# Shaping a nanobody against a Streptomyces EFG/EF2 domain protein

The target is a Streptomyces protein containing a translation elongation factor EFG/EF2 domain, and the sequence shown may be just one domain of it. The site combines strands and loops bearing acidic and hydrophobic side chains.

Target: MTTAAEPFRFPPEPVRNVRIRHLCQTSCGGPFAIVTLDFEPLPDEEFAPVAFDWPVRDRQRNRDLSGRYHYPREWLPDDLAQALEEGVAQALRALPADIRPAAWCTVTEAVWHEVDSHERGFRQAGAMAVREALRRCGR

Starting binder, a 117-residue nanobody: QLQLVESGGGLVQAGGSMRLSCAASGFDGVLLYGWHRQAPGKQRELVAKILARKTKYDDSVKGRFTISRDNTKNTVYLQMNSLKVEDTAVYYCAADIWLDGGWTQYWGQGTQVTVSS

Co-folded model of the target and the binder:
Amino acid sequence: MTTAAEPFRFPPEPVRNVRIRHLCQTSCGGPFAIVTLDFEPLPDEEFAPVAFDWPVRDRQRNRDLSGRYHYPREWLPDDLAQALEEGVAQALRALPADIRPAAWCTVTEAVWHEVDSHERGFRQAGAMAVREALRRCGR
Amino acid sequence: QLQLVESGGGLVQAGGSMRLSCAASGFDGVLLYGWHRQAPGKQRELVAKILARKTKYDDSVKGRFTISRDNTKNTVYLQMNSLKVEDTAVYYCAADIWLDGGWTQYWGQGTQVTVSS
């Protein structure tokens, strides 16, 4: 019996440790973005296409006030973090109609450089992470 | 295993305020938390839910109730202001976790909230 095709839900299962090394190896001034993302099914599609968790930034925005810091993994600037989220979200929204994204996205590593990192580089890294996660799901 | 323990319920006059707490233990992962309520003779209904930094509310409680979590205590709160008699119910904490290829929902035992006029 053929039912109406249910779209592929991304991710159908947890896809963990999606590491992107988006680096320029010359002295061209970037990009420099090293990120590791987990993609897990969302428990509630009202939060689709994606909800973000940032354990690496969850110490009061990397303030050095008697809190524990894991810099640089916890000290990503707000504009770079926002760019990473935008890159992921934009890539998910651009997926074909037969792919329905509903993802819990956890950022477990983010390494940046004061000079070589920029918003475009982190946005690209986010998109690259989505493409790699899809590839691991056979897409 | 994940355990959820609600506290903070009781008797309150209409117009008053009350804060419910839900302490989670036995799981170190990420949780989708929710508060639900069940009035006598009614079906259990969602009141509010929180996932990471995002919240959602039932329309009947928007502007009066606030869900929040304390990142350091594994505790979720429901602040209830401007309480009405129709808010009388047993309030349940719920949490969803990812286990073995699926999401599993856990429930607390509930705490009674009674709003008198």

Every structure and binding outcome here is computed, not measured. Numbering runs sequentially along each chain, not by an antibody scheme. Each round makes one or more swaps in the incumbent, the best binder so far, and is judged against it.

## CDR3 and the target loop

Q: Round 1 swaps binder aspartate 96 to arginine. The starting design has no reliable pose, so Asp96's contacts are unknown. Good idea or bad idea for binding?

A: Good idea; predicted affinity rises, and this becomes the incumbent. Arg96 rests against target Pro43 and hydrogen-bonds to its backbone. Trading negative charge for positive probably suits a loop that carries target Asp44 and Glu46.

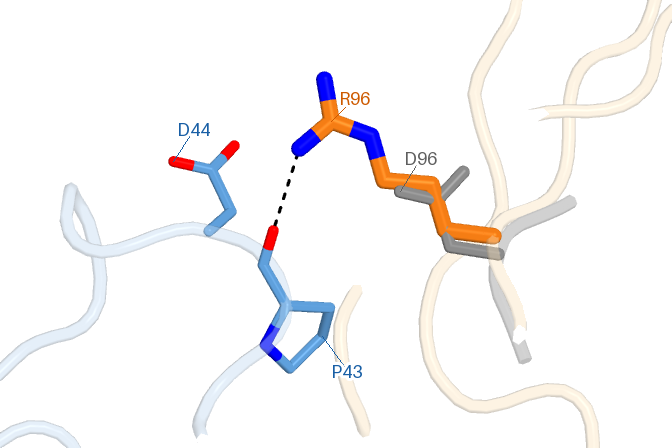
Binder aspartate 96 (gray) to arginine (orange), with target Pro43 and Asp44 (blue). In every panel, a dashed line is a polar contact in that particular model; the text follows the consensus of the predictions, so the two can differ.

## CDR2 and the surface around target Phe47

Q: Round 2 swaps binder lysine 54 to arginine. Lys54 touches target Phe47 and Ala51 and hydrogen-bonds to the Val50 backbone. Is the variant worth synthesizing for tighter binding?

A: Probably not; predicted binding looks unchanged, so Lys54 stays. Arg54 touches target Phe47 and bonds to that residue's backbone instead, apparently an even trade.

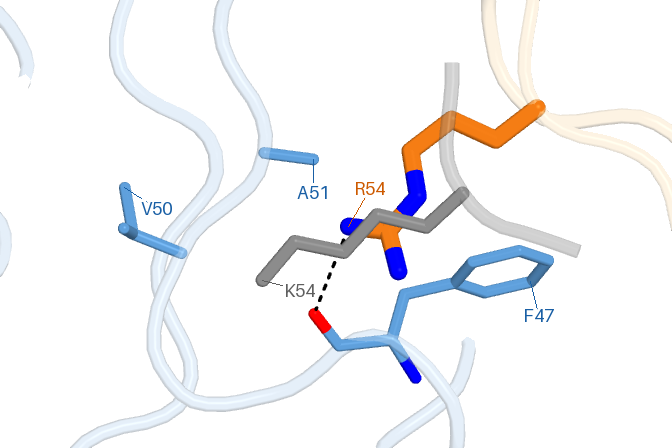
Binder lysine 54 to arginine, with target Phe47, Val50 and Ala51.

Q: Round 3 swaps binder alanine 52 to valine. Ala52 only grazes target Phe52 and Trp104. Helps, hurts, or neutral?

A: Neutral in the prediction, and not kept. Val52 reaches target Asp53, while binder Arg53 loses its salt bridge to target Glu85. The changes may cancel.

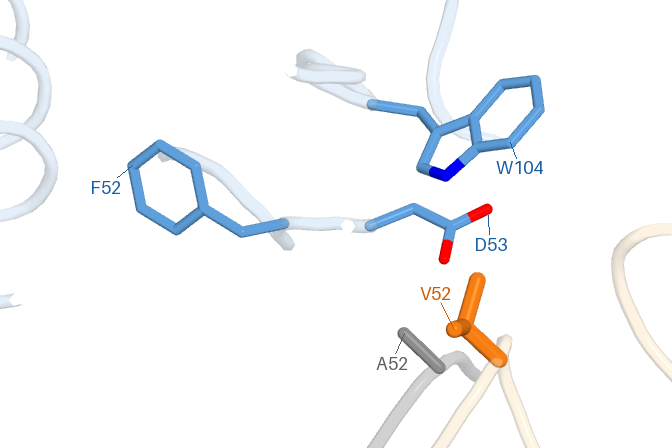
Binder alanine 52 to valine, with target Phe52, Asp53 and Trp104.

Q: Round 4 swaps binder lysine 49 to asparagine. Lys49 lies against target Asp44 and Phe47 and forms salt bridges with Asp44 and Glu46. Good idea or bad?

A: Bad idea; predicted binding drops sharply, so Lys49 stays. No dependable pose remains. Short, uncharged asparagine presumably cannot hold the acidic pair.

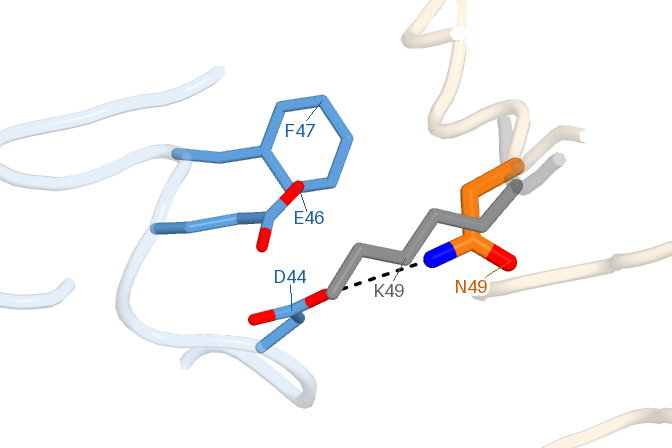
Binder lysine 49 to asparagine, with target Asp44, Glu46 and Phe47.

Q: Round 5 swaps binder leucine 51 to alanine. Leu51 nestles among target Leu42, Pro43, Phe47, Ala51 and Trp104. Worth making for tighter binding?

A: Probably not; computed binding is about the same, and Leu51 stays. The alanine keeps only target Phe47, and binder Trp103 loses its hydrogen bond to the target Leu42 backbone. The contacts do not explain why this costs so little.

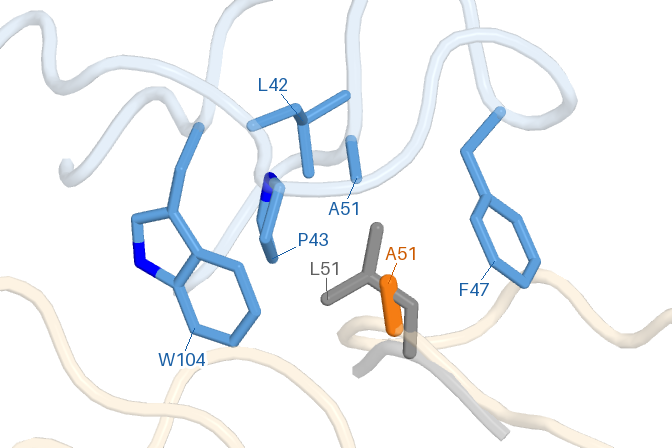
Binder leucine 51 to alanine, with target Leu42, Pro43, Phe47, Ala51 and Trp104.

## The CDRs along target Glu40 to Phe47

Q: Round 6 swaps binder leucine 32 to asparagine and lysine 56 to arginine. Leu32 touches target Pro43, and Lys56 touches target Glu46 and Phe47. Helps, hurts, or neutral?

A: It hurts predicted binding badly, and neither swap is kept. The binder has no trustworthy pose. Lost hydrophobic contact at 32 or arginine's bulkier tip at 56 could be responsible, but this round cannot separate them.

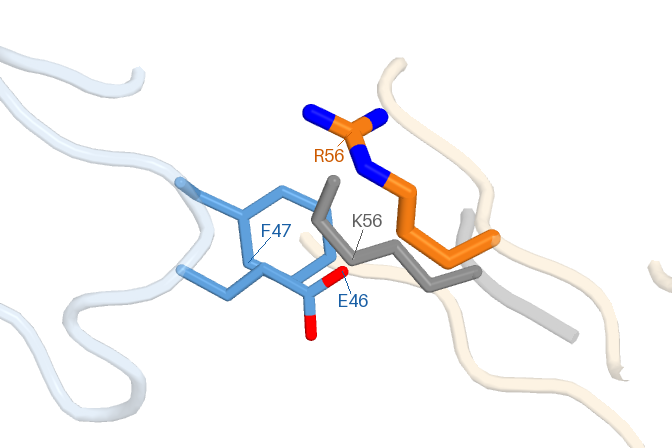
Binder lysine 56 to arginine, with target Glu46 and Phe47.

Q: Round 7 swaps binder valine 30 to proline and tryptophan 103 to phenylalanine. Val30 has no consistent target contact, while Trp103 covers target Pro41, Leu42 and Pro43 and hydrogen-bonds to the Leu42 backbone. Good idea or bad?

A: Good idea; modelled affinity rises, and both swaps enter the incumbent. Pro30 meets target Glu40 and Trp104. Phe103 covers the same stretch as tryptophan without the hydrogen bond, and binder Leu31 draws back from target Pro43 and Trp104. Proline may steady CDR1, though neither swap can take the credit from this round alone.

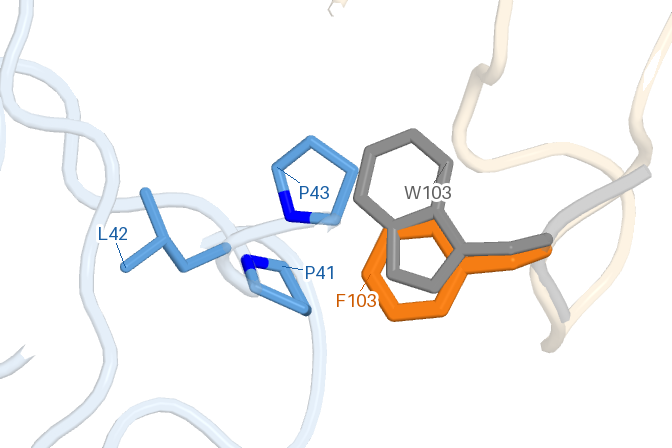
Binder tryptophan 103 to phenylalanine, with target Pro41, Leu42 and Pro43.

Q: Round 8 swaps binder leucine 31 to alanine. Leu31 now only brushes target Trp104. Is this one worth synthesizing?

A: Yes, likely worth it; predicted binding is far better, making this the incumbent. Ala31 merely skims target Pro43 and Trp104, but CDR2 gains contacts: binder Leu51 meets target Asp44, binder Ala52 meets target Trp104, and binder Lys56 forms a salt bridge with target Glu46. Removing bulk probably lets the neighbouring loop settle closer.

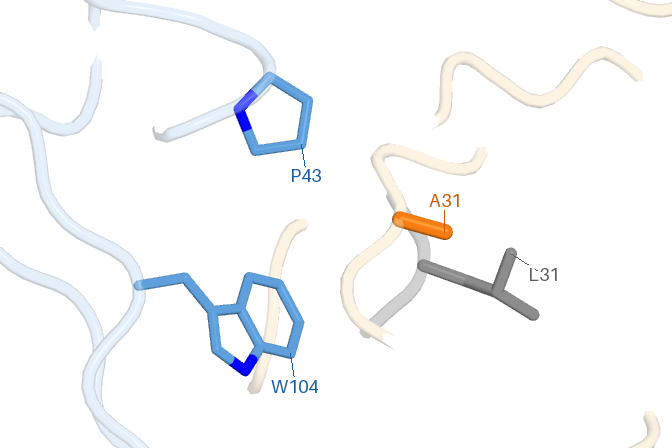
Binder leucine 31 to alanine, with target Pro43 and Trp104.

Q: Round 9 swaps binder phenylalanine 103 to leucine. Phe103 spans target Pro41, Leu42 and Pro43. Helps, hurts, or neutral?

A: It hurts computed binding, so Phe103 stays. Leu103 retains only target Pro43, although binder Leu32 picks up target Phe47. A broad aromatic face seems to cover this proline-rich stretch better.

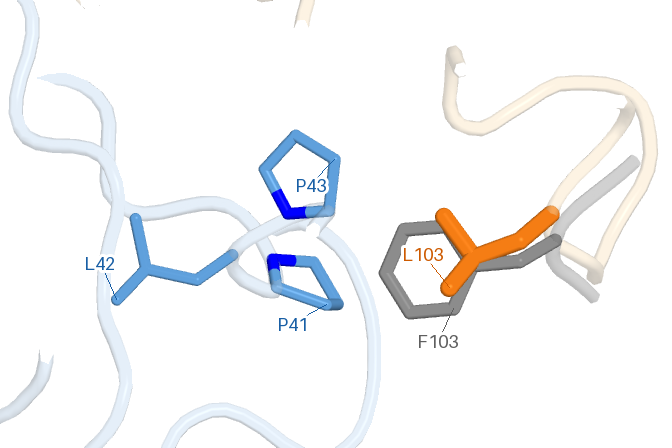
Binder phenylalanine 103 to leucine, with target Pro41, Leu42 and Pro43.

Q: Round 10 swaps binder leucine 51 to alanine in the current incumbent, where Leu51 touches target Leu42, Pro43, Asp44, Phe47 and Trp104. Good idea or bad?

A: Neither, really. Predicted binding holds steady, and the incumbent stands. The alanine again keeps only target Phe47, which binder Leu32 now also touches. That may compensate, or leucine's broad contact may simply contribute little.

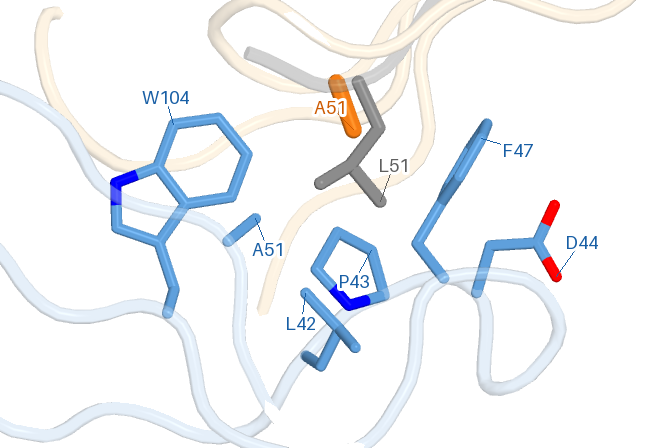
Binder leucine 51 to alanine, with target Leu42, Pro43, Asp44, Phe47, Ala51 and Trp104.

## CDR1 beside target Glu40 and Trp104

Q: Round 11 swaps binder proline 30 to valine, the starting residue. Pro30 sits against target Glu40 and Trp104. Worth making for tighter binding?

A: No, it is predicted to bind worse, so Pro30 stays. Val30 touches target Pro43 and Trp104 but not Glu40, and binder Leu51 loses target Asp44. This reversal isolates a benefit from proline, perhaps its restraint on the backbone.

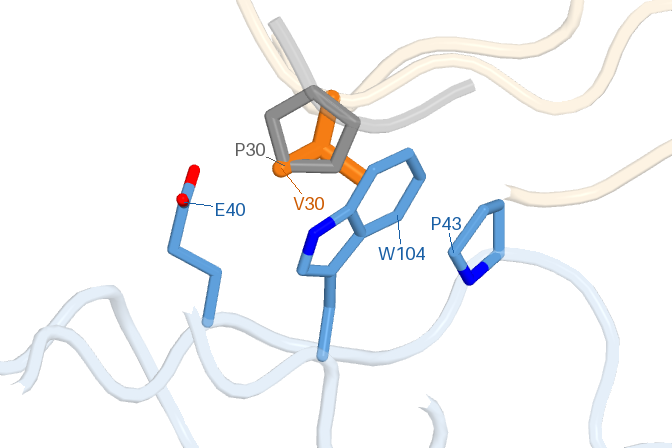
Binder proline 30 to valine, with target Glu40, Pro43 and Trp104.

Q: Round 12 swaps binder proline 30 to isoleucine, at the same contact with target Glu40 and Trp104. Helps, hurts, or neutral?

A: It hurts modelled binding greatly and is dropped. Ile30 keeps those partners and adds target Pro43, while binder Leu51 again loses target Asp44. Contacts alone do not explain the fall; loop shape probably matters more here than hydrophobic bulk.

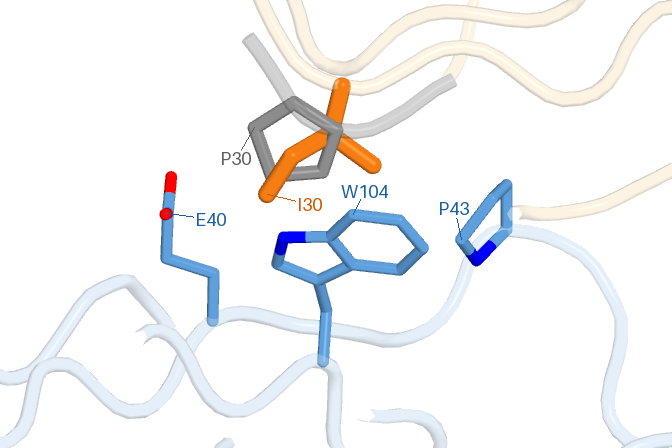
Binder proline 30 to isoleucine, with target Glu40, Pro43 and Trp104.

## CDR2 and the acidic loop

Q: Round 13 swaps binder leucine 51 to alanine and lysine 56 to arginine. Leu51 touches target Leu42, Pro43, Asp44, Phe47 and Trp104. Lys56 lies along target Glu46 and Phe47, forming a salt bridge with the glutamate. Good idea or bad?

A: Bad idea; predicted binding plunges, and both swaps are discarded. No reliable pose emerges. Since the alanine alone is neutral in round 10, suspicion falls on Arg56, alone or in combination. Its wider tip may fit poorly, which would also agree with round 6.

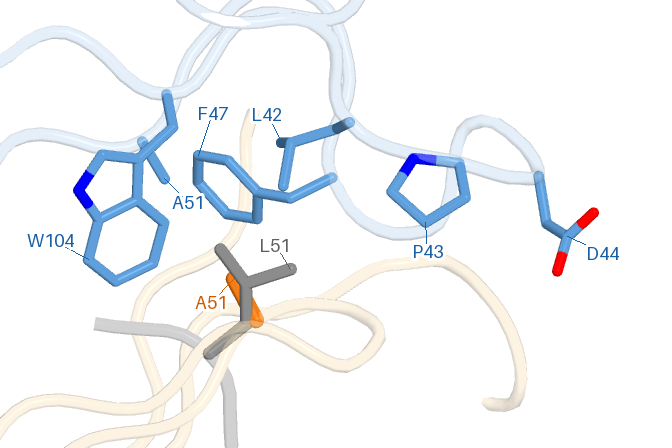
Binder leucine 51 to alanine, with target Leu42, Pro43, Asp44, Phe47, Ala51 and Trp104.

Q: Round 14 swaps binder lysine 49 to tyrosine. Lys49 forms salt bridges with target Asp44 and Glu46 and leans on Phe47. Worth synthesizing?

A: No, it is expected to bind far worse, so Lys49 stays. Tyr49 hydrogen-bonds to the same acids and still touches target Phe47, which binder Lys56 loses. Together with round 4, this suggests that position 49 needs positive charge, not just polarity.

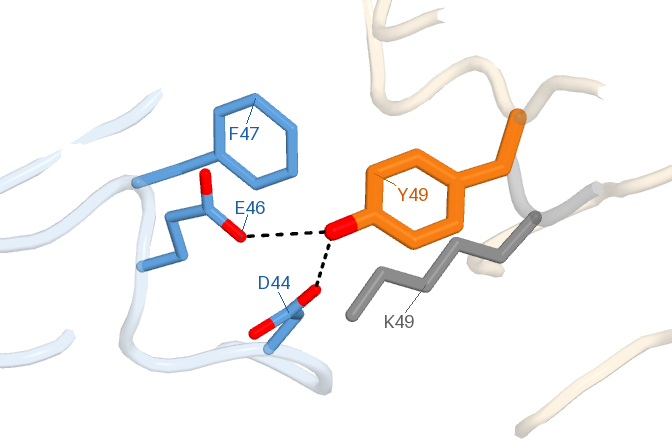
Binder lysine 49 to tyrosine, with target Asp44, Glu46 and Phe47.

Q: Round 15 swaps binder threonine 55 to histidine. Thr55 just grazes target Phe47. Helps, hurts, or neutral?

A: Neutral for predicted binding, and not carried forward. His55 makes the same glancing contact, so this position is probably peripheral.

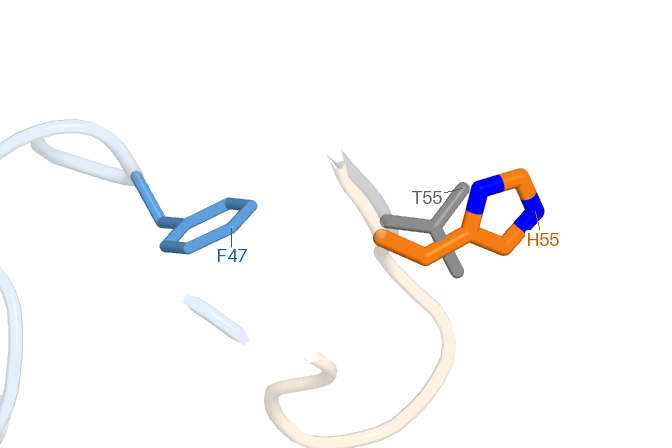
Binder threonine 55 to histidine, with target Phe47.

Q: Round 16 swaps binder leucine 51 to methionine and lysine 56 to tyrosine. Leu51 meets target Leu42, Pro43, Asp44, Phe47 and Trp104, while Lys56 pairs with target Glu46 and touches Phe47. Good idea or bad?

A: Bad idea; computed affinity drops, and the incumbent stands. Met51 preserves leucine's contacts, but Tyr56 scarcely reaches target Glu46, and binder Arg96 no longer rests against target Pro43. Losing the lysine is the likelier cause, though neither swap is tested alone.

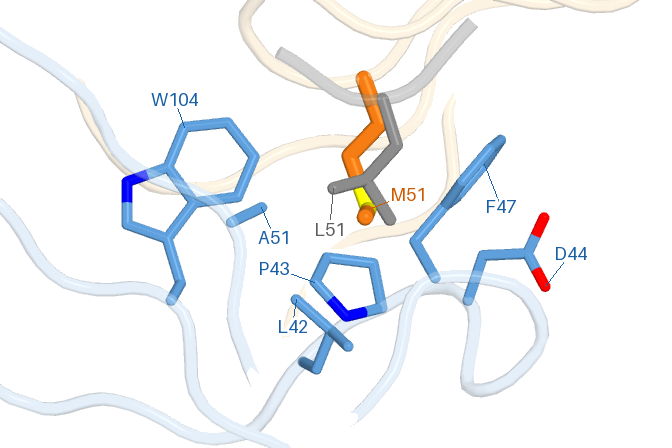
Binder leucine 51 to methionine, with target Leu42, Pro43, Asp44, Phe47, Ala51 and Trp104.

## CDR1 beside target Asp44

Q: Round 17 swaps binder leucine 32 to tyrosine. Leu32 touches target Asp44. Worth making for tighter binding?

A: No, predicted binding is weaker, so Leu32 stays. Tyr32 contacts target Pro43, Asp44 and Phe47 and hydrogen-bonds to Asp44. However, binder Pro30 loses target Glu40, binder Leu51 loses target Asp44, and binder Ala52 shifts from target Trp104 to Asp53. The large ring seems to gain its contacts by displacing its neighbours.

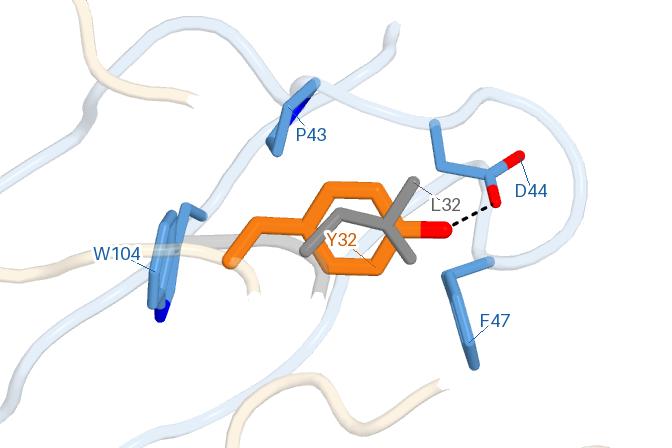
Binder leucine 32 to tyrosine, with target Pro43, Asp44, Phe47 and Trp104.

Q: Round 18 swaps binder leucine 32 to valine, at the same contact with target Asp44. Helps, hurts, or neutral?

A: Neutral in the prediction, so the incumbent stands. Val32 touches target Pro43 and Asp44, while binder Lys56 loses its salt bridge and binder Arg96 its packing against target Pro43. The added contact may offset these losses, or they may matter little.

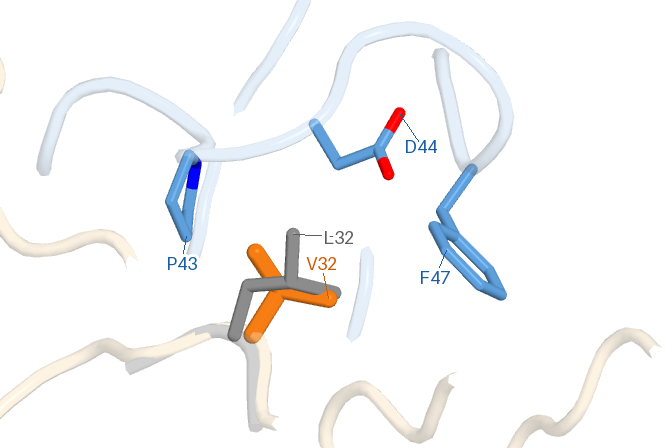
Binder leucine 32 to valine, with target Pro43, Asp44 and Phe47.

## The whole interface

The best design is the incumbent from round 8, carrying valine 30 to proline, leucine 31 to alanine, aspartate 96 to arginine and tryptophan 103 to phenylalanine. It is predicted to bind far better than the start, with a confidently modelled interface.

Final binder: QLQLVESGGGLVQAGGSMRLSCAASGFDGPALYGWHRQAPGKQRELVAKILARKTKYDDSVKGRFTISRDNTKNTVYLQMNSLKVEDTAVYYCAARIWLDGGFTQYWGQGTQVTVSS

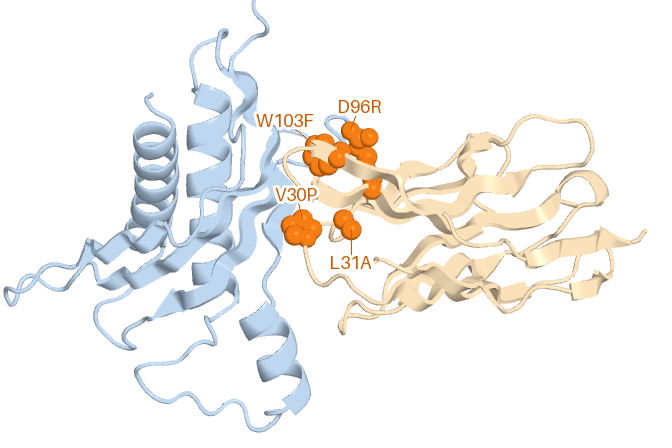
The final complex, with the target pale blue, the binder pale orange and side chains that differ from the start as orange spheres.

The predictions favor positive charge facing the target's acidic loop. Binder Lys49 pairs with target Asp44 and Glu46, and binder Arg96 holds the target Pro43 backbone. Lysine also seems preferred at binder position 56, although it is only changed alongside other swaps and its salt bridge appears dispensable.

Around those charges, they favor a compact CDR1: proline at 30, a small residue at 31, and leucine or valine at 32. Binder position 103 suits an aromatic ring over target Pro41 to Pro43. Binder Trp98 contacts target Glu13, Pro14 and Pro41, but its importance is untested. Binder positions 51, 52, 54 and 55 tolerate the single swaps tried, without predicted gain.

The predictions argue against neutralizing binder Lys49, replacing Pro30 with a branched side chain, removing the ring at 103, or crowding positions 31 and 32, even where a bigger residue touches more of the target.